Biochemist: The target is a DUF3037 domain-containing protein: MQENHLFEYAIVRVVPKVEREEFINVGVILYCPSKKFLGCLFTLNESKLNMMNCQLDMEELKQHLNAFEKICMGAKDGGPIARLDLPSRFRWLTATRSTVLQSSKVHPGLSPDPARMLDHLHRQLVL

The starting design is a 63-residue minibinder: NNLGLTEEEMAELEREYGELIEEFKRKVEEGGLSIEQFKEEVKEFDRRIEELFERLKKRAAAR

Here is the predicted structure of the unmutated complex.
């Protein structure tokens, strides 16, 4: 029988033009400590992003997403934060701010399967 | 909601959770934390979140 586990998630957003106070959801990060789970899923709608800001540097954005993913996954080439433990990586990624990628507030929930929940939230909030 | 909580319990969770998050963010934004100090703040924050969740979970189970 599957048991529900507390998870926390945030939406990752791109702010194409800060002065317009607009953003677009590009991903979800989800943390489930009891399952030792930290994961993220990103999808870029480049057409939509270009329509919101035709001067947006898509390569720079992809580099920021790649750096975010490396920290989330604890990749060896992700820098000093990527080498931290799983809770610290989550809290760093969701508590710090950048000019390109911004995290929503963190939301708690329950799920028996954090990987399935991550996929569900990505479909609901990003796609 | 997917927590199995009443609306009142969800509001309590969101309020208390929000307070804990803002306290943590203030400590991080003040700066001056070493990597080790940051890890200790995360550990304490996660402990408090776990306690909050367990309280509400026990209350829900008692129904």
């Amino acid at each position: 029988m599957q048991e529900n586990h507390l998870f926390e998630y945030a939406i990752v957003r791109v702010v194409p033009k800060v002065e317009r106070e607009e953003f677009i959801n590009v991903g979800v990060i989800l943390y489930c400590p009891s399952k030792k789970f930290l994961g993220c899923l990103f999808t870029l709608n480049e057409s939509k992003l270009n329509m919101m800001n035709c001067q947006l540097d898509m390569e720079e954005l992809k580099q920021h997403l790649n750096a975010f993913e490396k920290i989330c996954m604890g990749a060896k080439d992700g820098g000093p934060i990527a080498r931290l433990d799983l809770p610290s990586r989550f809290r760093w990624l969701t508590a710090t701010r950048s000019t390109v990628l911004q995290s929503s507030k963190v939301h708690p929930g329950l799920s028996p399967d954090p990987a399935r929940m991550l996929d569900h939230l990505h479909r609901q909030l990003v796609l | 909601n997917n927590l199995g909580l009443t609306e009142e319990e969800m509001a309590e969770l969101e309020r208390e959770y929000g307070e804990l998050i803002e306290e943590f963010k203030r400590k991080v934004e003040e700066g001056g934390l070493s990597i080790e100090q940051f890890k200790e703040e995360v550990k304490e924050f996660d402990r408090r979140i776990e306690e909050l969740f367990e309280r509400l979970k026990k209350r829900a189970a008692a129904r």

Where do they meet?

Structural biologist: Every structure and outcome here is a computational prediction, unconfirmed by experiment. The binder uses two helices and an N-terminal loop. They cover target strands bearing Leu6, Glu8, Tyr31 and His107 through Leu110, the adjoining loop residue Val106, and a helical patch comprising Pro87, Ser88, Arg91, Trp92 and Ala95.

Biochemist: The first trial puts isoleucine in place of Phe53, which lies in the binder's second helix against target Leu6 and Leu110. What happens?

Structural biologist: Predicted binding is reduced. Ile53 keeps target Leu6 but loses Leu110, and contacts elsewhere with target Leu84 and Tyr31 disappear. The shorter, branched side chain probably cannot span both leucines.

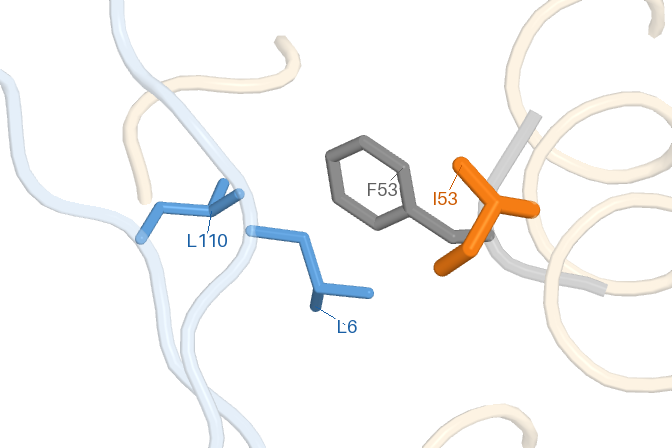
Isoleucine (orange) in place of binder Phe53 (gray), with target Leu6 and Leu110 (blue). Only one of the repeated predictions is pictured each time, with dashes for its possible hydrogen bonds; only those that persist from model to model count as bonds in the text.

Biochemist: On the same helix, Phe38 rests against target Leu84, Ser88, Arg91 and Trp92. What about leucine in its place?

Structural biologist: Computed binding goes down sharply. Leu38 only grazes target Ile81, Leu84 and Trp92, and new packing by binder Leu3 and Ile35 does not compensate. This patch seems to need the ring's broad surface.

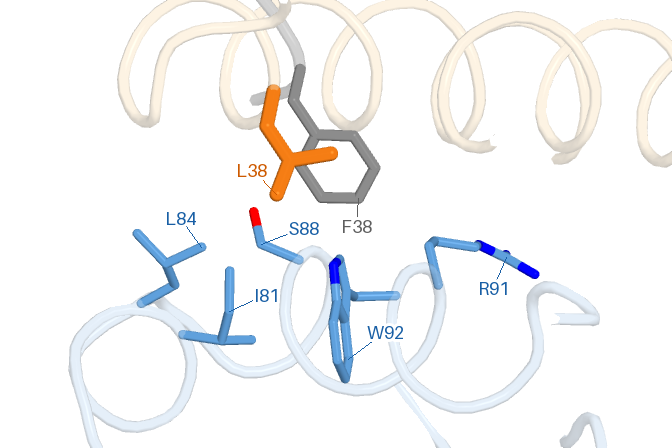
Leucine in place of binder Phe38, with target Ile81, Leu84, Ser88, Arg91 and Trp92.

Biochemist: Binder Asp46, also on that helix, forms a salt bridge with target Arg91 and a hydrogen bond with Tyr31, close to the like-charged Glu8. And glutamine in its place?

Structural biologist: Predicted binding is essentially unchanged, so the start remains the incumbent. Gln46 hydrogen-bonds to target Arg91 and leans on Pro87. That packing, with less charge repulsion, may offset the lost interactions.

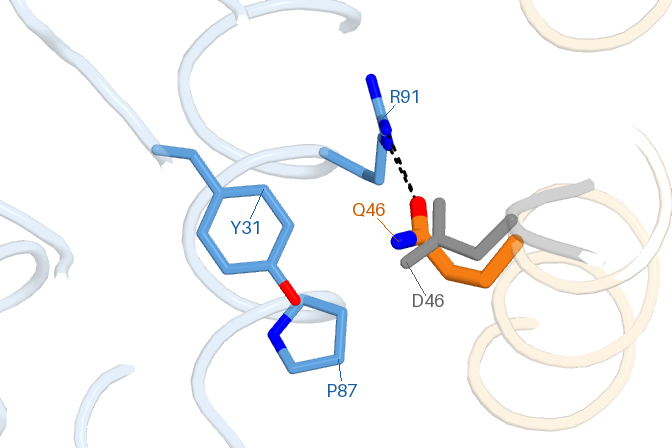
Glutamine in place of binder Asp46, with target Tyr31, Pro87 and Arg91.

Biochemist: Back at target Leu6 and Leu110, how does tyrosine fare in place of binder Phe53?

Structural biologist: It is predicted to bind more tightly, and this variant becomes the incumbent. Tyr53 holds both leucines. Binder Leu5 and Met10 now reach target Leu110, while contacts with target Ala95 and Leu84 drop away. The ring probably preserves the local fit as the binder settles differently, though the hydroxyl has no evident partner.

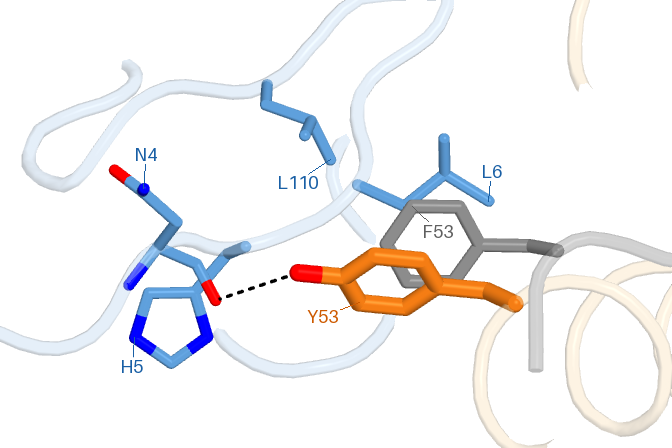
Tyrosine in place of binder Phe53, with target Asn4, His5, Leu6 and Leu110.

Biochemist: Phe45, in the binder's second helix, lies against target Arg91. What does tryptophan do in its place?

Structural biologist: It is predicted to destabilize the complex substantially. Trp45 finds no lasting contact with the target, although binder Lys39 picks up target Leu84. The double ring may be too bulky to fit beside the arginine.

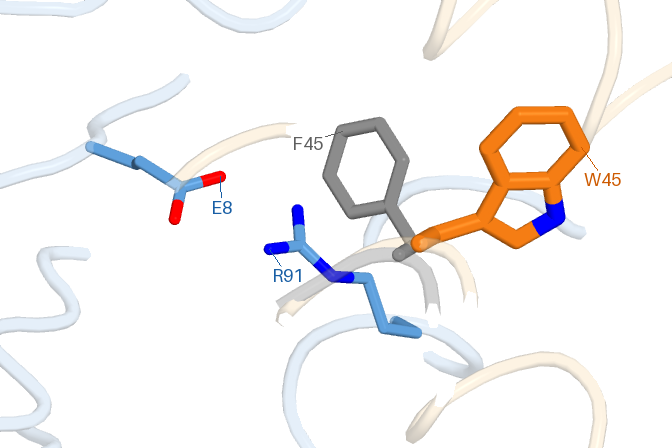
Tryptophan in place of binder Phe45, with target Glu8 and Arg91.

Biochemist: And aspartate in place of Glu9, a residue of the binder's first helix with no persistent target contact?

Structural biologist: Computed binding holds about level, and the incumbent stays. Asp9 is equally uninvolved, which probably explains the tolerance. Elsewhere, binder Lys39 gains target Leu84 while binder Leu5 loses target Leu110.

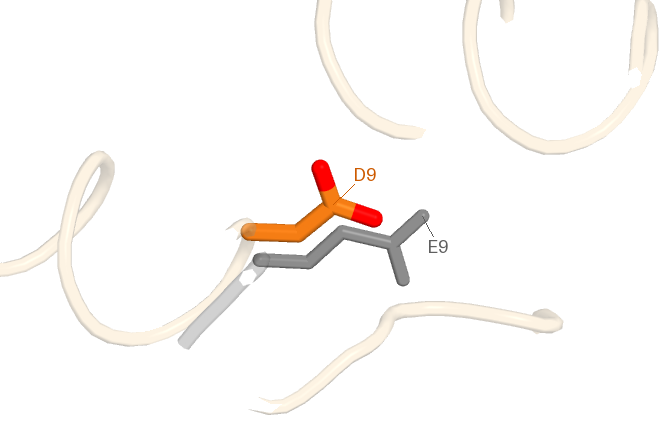
Aspartate in place of binder Glu9.

Biochemist: What about asparagine in place of binder Asp46, the partner of target Tyr31 and Arg91?

Structural biologist: Predicted binding is greatly reduced. Asn46 hydrogen-bonds to target Arg91, but the salt bridge and the bond to Tyr31 are gone. A side chain this short may depend on its charge, whereas the longer glutamine can compensate by packing against target Pro87.

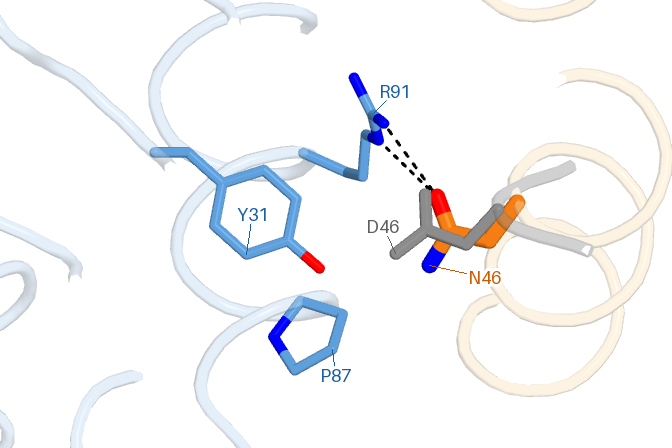
Asparagine in place of binder Asp46, with target Tyr31, Pro87 and Arg91.

Biochemist: Tyr17, in the binder's first helix, hydrogen-bonds to target Glu8 and nestles against it, Val106 and Pro108. Suppose lysine takes its place?

Structural biologist: That variant underperforms badly in silico. Its placement on the target is too uncertain for contacts to be read. Lysine might look like a partner for target Glu8, but from this position its charge may end up against nonpolar surface.

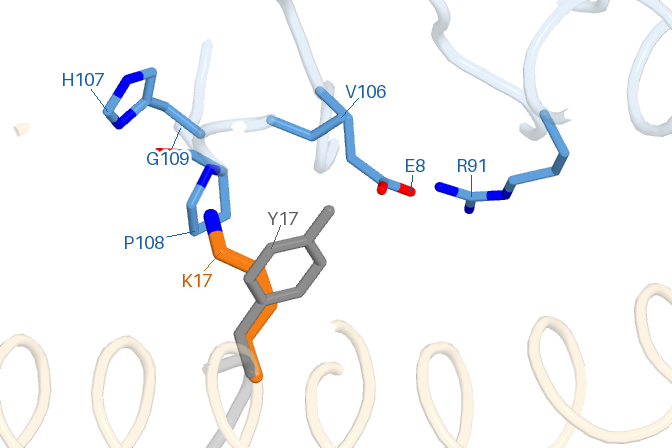
Lysine in place of binder Tyr17, overlaid on the earlier pose, with target Glu8, Val106 and Pro108.

Biochemist: In the incumbent, Leu3 of the binder's loop touches target Asn4. What comes of serine in its place?

Structural biologist: Predicted binding is improved, and Ser3 is carried forward with Tyr53. It only brushes target Asn4, so the contacts do not explain the gain. A small polar residue may simply suit this loop better.

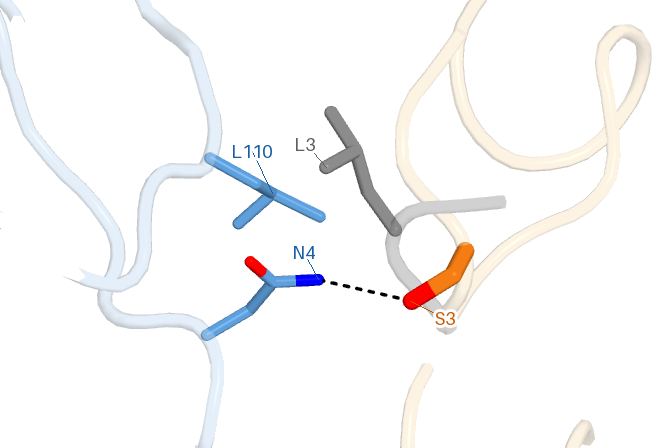
Serine in place of binder Leu3, with target Asn4 and Leu110.

Biochemist: Binder Asn2 and Ser3 both skim target Asn4. What about serine in place of Asn2, together with histidine in place of Ser3?

Structural biologist: The pair makes no appreciable difference to predicted binding and is not kept. Neither new residue holds on to the target, suggesting that the loop's tip contributes little directly.

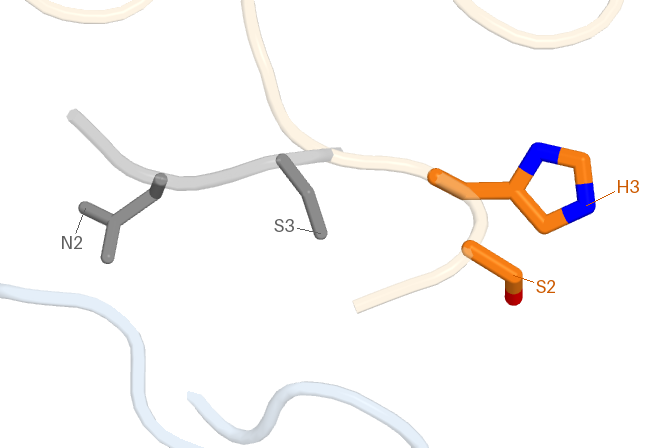
Serine and histidine in place of binder Asn2 and Ser3, with the old binder overlaid on the new pose.

Biochemist: Glu44, in the binder's second helix, has no regular partner on the target. Does lysine in its place matter?

Structural biologist: Computed binding stays much the same, and the incumbent stands. Lys44 has no partner either, so the reversed charge probably lies outside the interface.

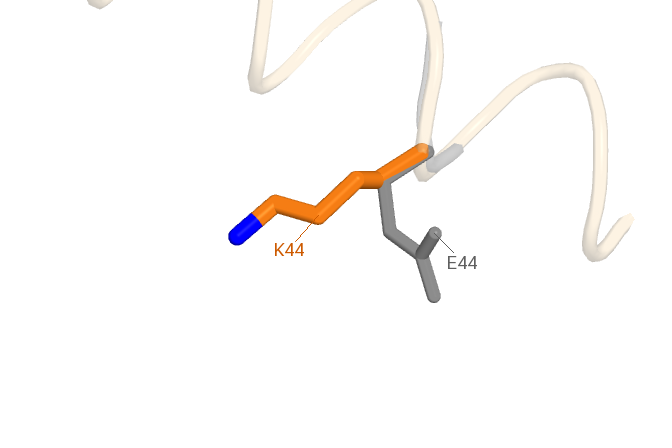
Lysine in place of binder Glu44.

Biochemist: Binder Tyr17 meets target Glu8, Val106 and Pro108, while binder Phe38 meets target Ser88, Arg91 and Trp92. What happens with tryptophan in place of Tyr17 and methionine in place of Phe38?

Structural biologist: The variant is predicted to bind far more weakly, with no reliable bound arrangement. Tryptophan may crowd its site, and methionine may lack the flat surface that leucine also lacks, but the two effects cannot be separated.

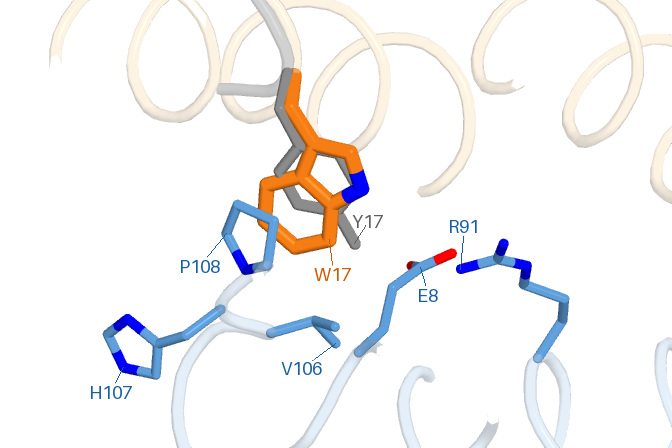
Tryptophan in place of binder Tyr17, with target Glu8, Arg91, Val106, His107 and Pro108.

Biochemist: Now take serine in place of that same Tyr17, plus leucine in place of binder Phe45, which rests on target Arg91. How do they fare?

Structural biologist: Computed binding goes up, and both mutations join the incumbent. Ser17 scarcely reaches target Pro108, while Leu45 keeps the contact with target Arg91. Binder Glu14 gains a hydrogen bond to target His107, and binder Ile21 and Phe24 settle against target Val106 and Ala95, respectively. Smaller side chains may let the first helix seat better, though neither mutation can be credited alone.

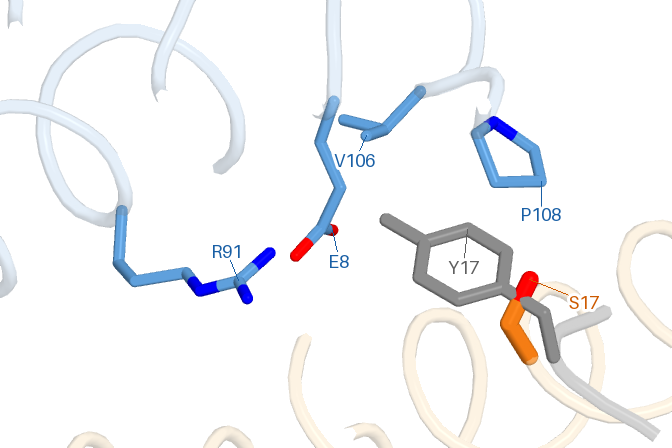
Serine in place of binder Tyr17, with target Glu8, Arg91, Val106 and Pro108.

Biochemist: Lys25, in the binder's first helix, touches target Ala95. And leucine in its place?

Structural biologist: Predicted binding is effectively unchanged, so lysine stays. Leu25 touches the same alanine, while binder Phe24 loses it. Either side chain's hydrocarbon seems sufficient here.

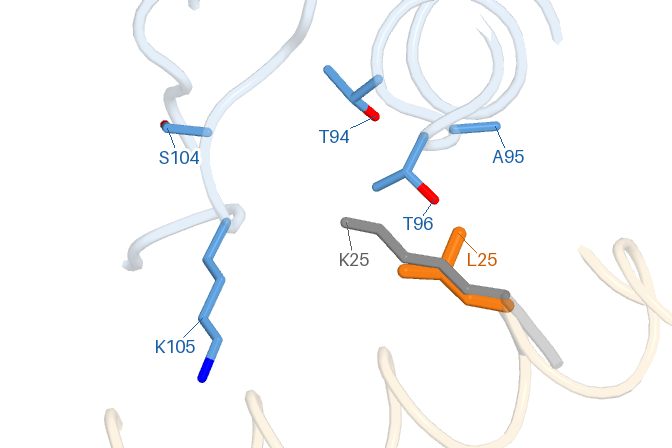
Leucine in place of binder Lys25, with target Thr94, Ala95 and Thr96.

Biochemist: What about arginine in place of Leu13, which sits on that helix against target Pro108?

Structural biologist: It underperforms the incumbent in silico. Arg13 moves to target Leu110, and binder Leu5 and Met10 lose their hold there. The long, charged side chain probably disrupts that hydrophobic cluster.

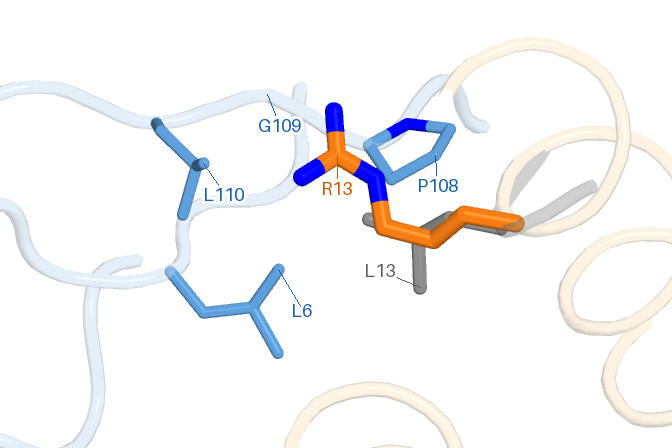
Arginine in place of binder Leu13, with target Leu6, Pro108, Gly109 and Leu110.

Biochemist: And methionine in place of Leu5, the binder loop residue lying against target Leu110?

Structural biologist: The two perform about equally in silico, and leucine is retained. Met5 makes only glancing contact with target Leu110, so snug packing from this position appears dispensable.

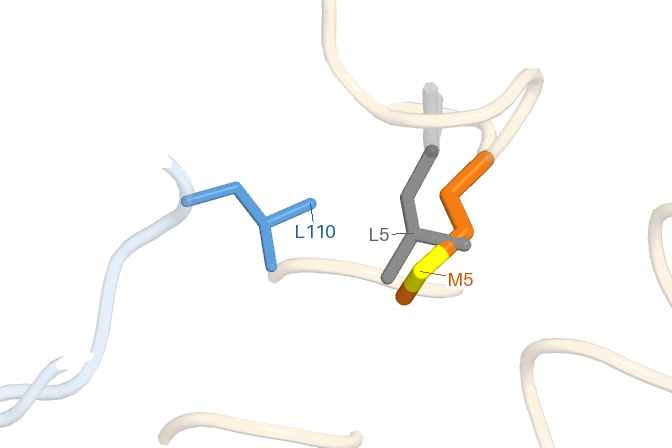
Methionine in place of binder Leu5, with target Leu110.

Biochemist: Binder Leu13 and Leu45 touch target Pro108 and Arg91, respectively. What follows from proline in place of Leu13 and tyrosine in place of Leu45?

Structural biologist: Together they are predicted to destabilize the complex severely. Tyr45 still meets target Arg91, but Pro13 hardly reaches target Pro108, and binder Met10 and Glu14 lose target Leu110 and His107. Proline may distort the first helix, and tyrosine may add unwelcome bulk; this trial isolates neither.

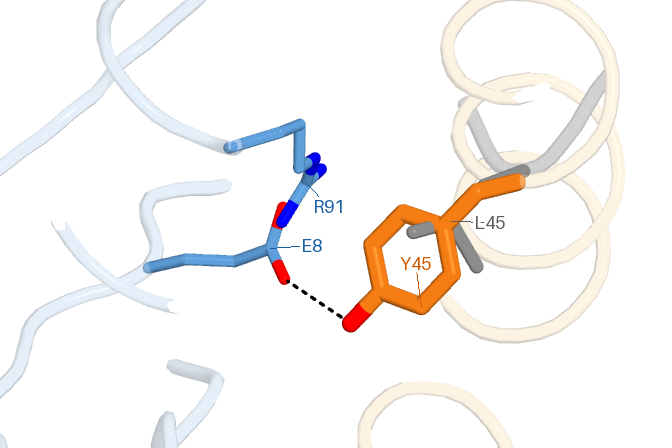
Tyrosine in place of binder Leu45, with target Glu8 and Arg91.

Biochemist: Glu14, in the binder's first helix, hydrogen-bonds to target His107 and touches Pro108. Val42, in its second, sits against target Pro87, Ser88 and Arg91. What about asparagine in place of Glu14 and methionine in place of Val42?

Structural biologist: Computed binding goes down steeply. Asn14 keeps the packing but loses the hydrogen bond, and Met42 retains valine's partners. Binder Asp46 stops packing against target Tyr31, while binder Val28 gains target Ala95. The missing bond, crowding by methionine, or both could be responsible.

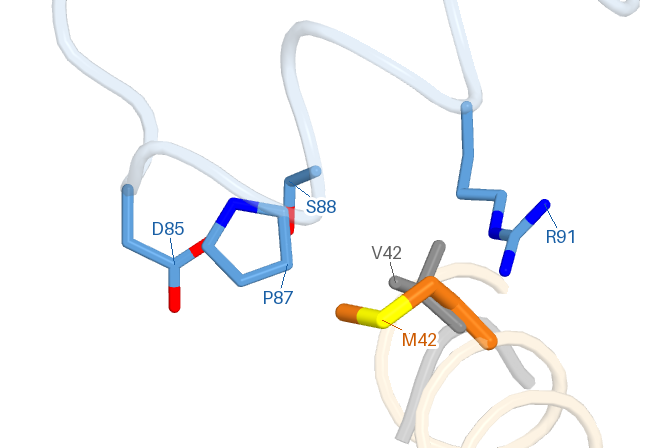
Methionine in place of binder Val42, with target Asp85, Pro87, Ser88 and Arg91.

Biochemist: Ile21, in the binder's first helix, contacts target Val106. What does lysine do in its place?

Structural biologist: Predicted binding is about the same, so isoleucine remains. Lys21 still lies against target Val106, hydrogen-bonds to its backbone and forms a salt bridge with target Glu8, while binder Lys25 loses target Ala95. The cost of stripping water from the charge may cancel the new bonds.

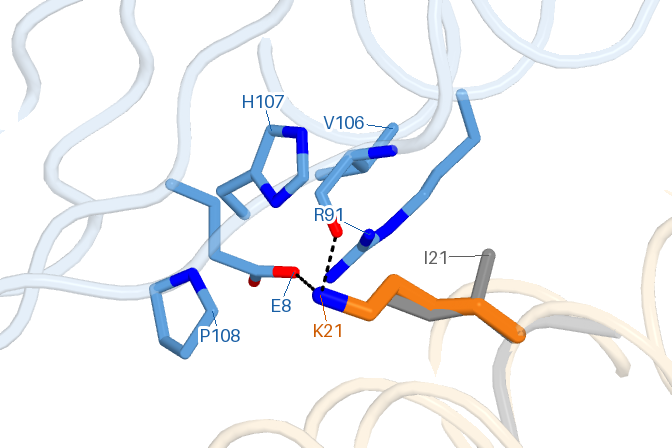
Lysine in place of binder Ile21, with target Glu8, Arg91, Val106, His107 and Pro108.

Biochemist: Which design ranks highest overall?

Structural biologist: The one carrying Ser3, Ser17, Leu45 and Tyr53. It is predicted to bind far more tightly than the start, with a confidently modelled interface: NNSGLTEEEMAELERESGELIEEFKRKVEEGGLSIEQFKEEVKELDRRIEELYERLKKRAAAR

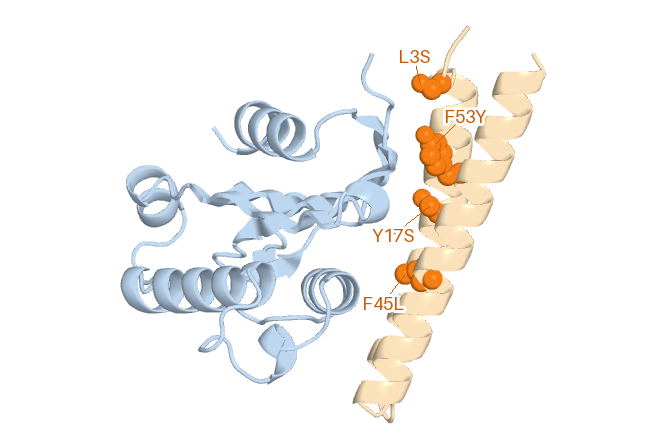
The final complex, with the target pale blue, the binder pale orange and side chains that differ from the start as orange spheres.

Biochemist: So what does this target want from a binder?

Structural biologist: On the binder's second helix, the predictions favor Phe38 against target Ser88, Arg91 and Trp92, and an aromatic at position 53, preferably tyrosine, across target Leu6 and Leu110. Compact hydrophobic residues, Val42 and Leu45, suit the surface around target Arg91, though that evidence comes largely from paired mutations. Binder Asp46 engages target Arg91 and Tyr31, with glutamine a tolerated substitute.

On the first helix, they favor nonpolar Met10, Leu13 and Phe24 against target Leu110, Pro108 and Ala95, respectively, and isoleucine or lysine at position 21 against target Val106. Binder Glu14 bonds to target His107, and binder Glu29, never varied, pairs with target Arg97. Serine is favored at binder position 3, and at 17 in the company of Leu45.

The predictions argue against lysine at binder position 17, arginine at 13, leucine at 38, tryptophan at 45, asparagine at 46 and isoleucine at 53. Less certainly, they also disfavor proline within the first helix and extra bulk at positions 17 and 42.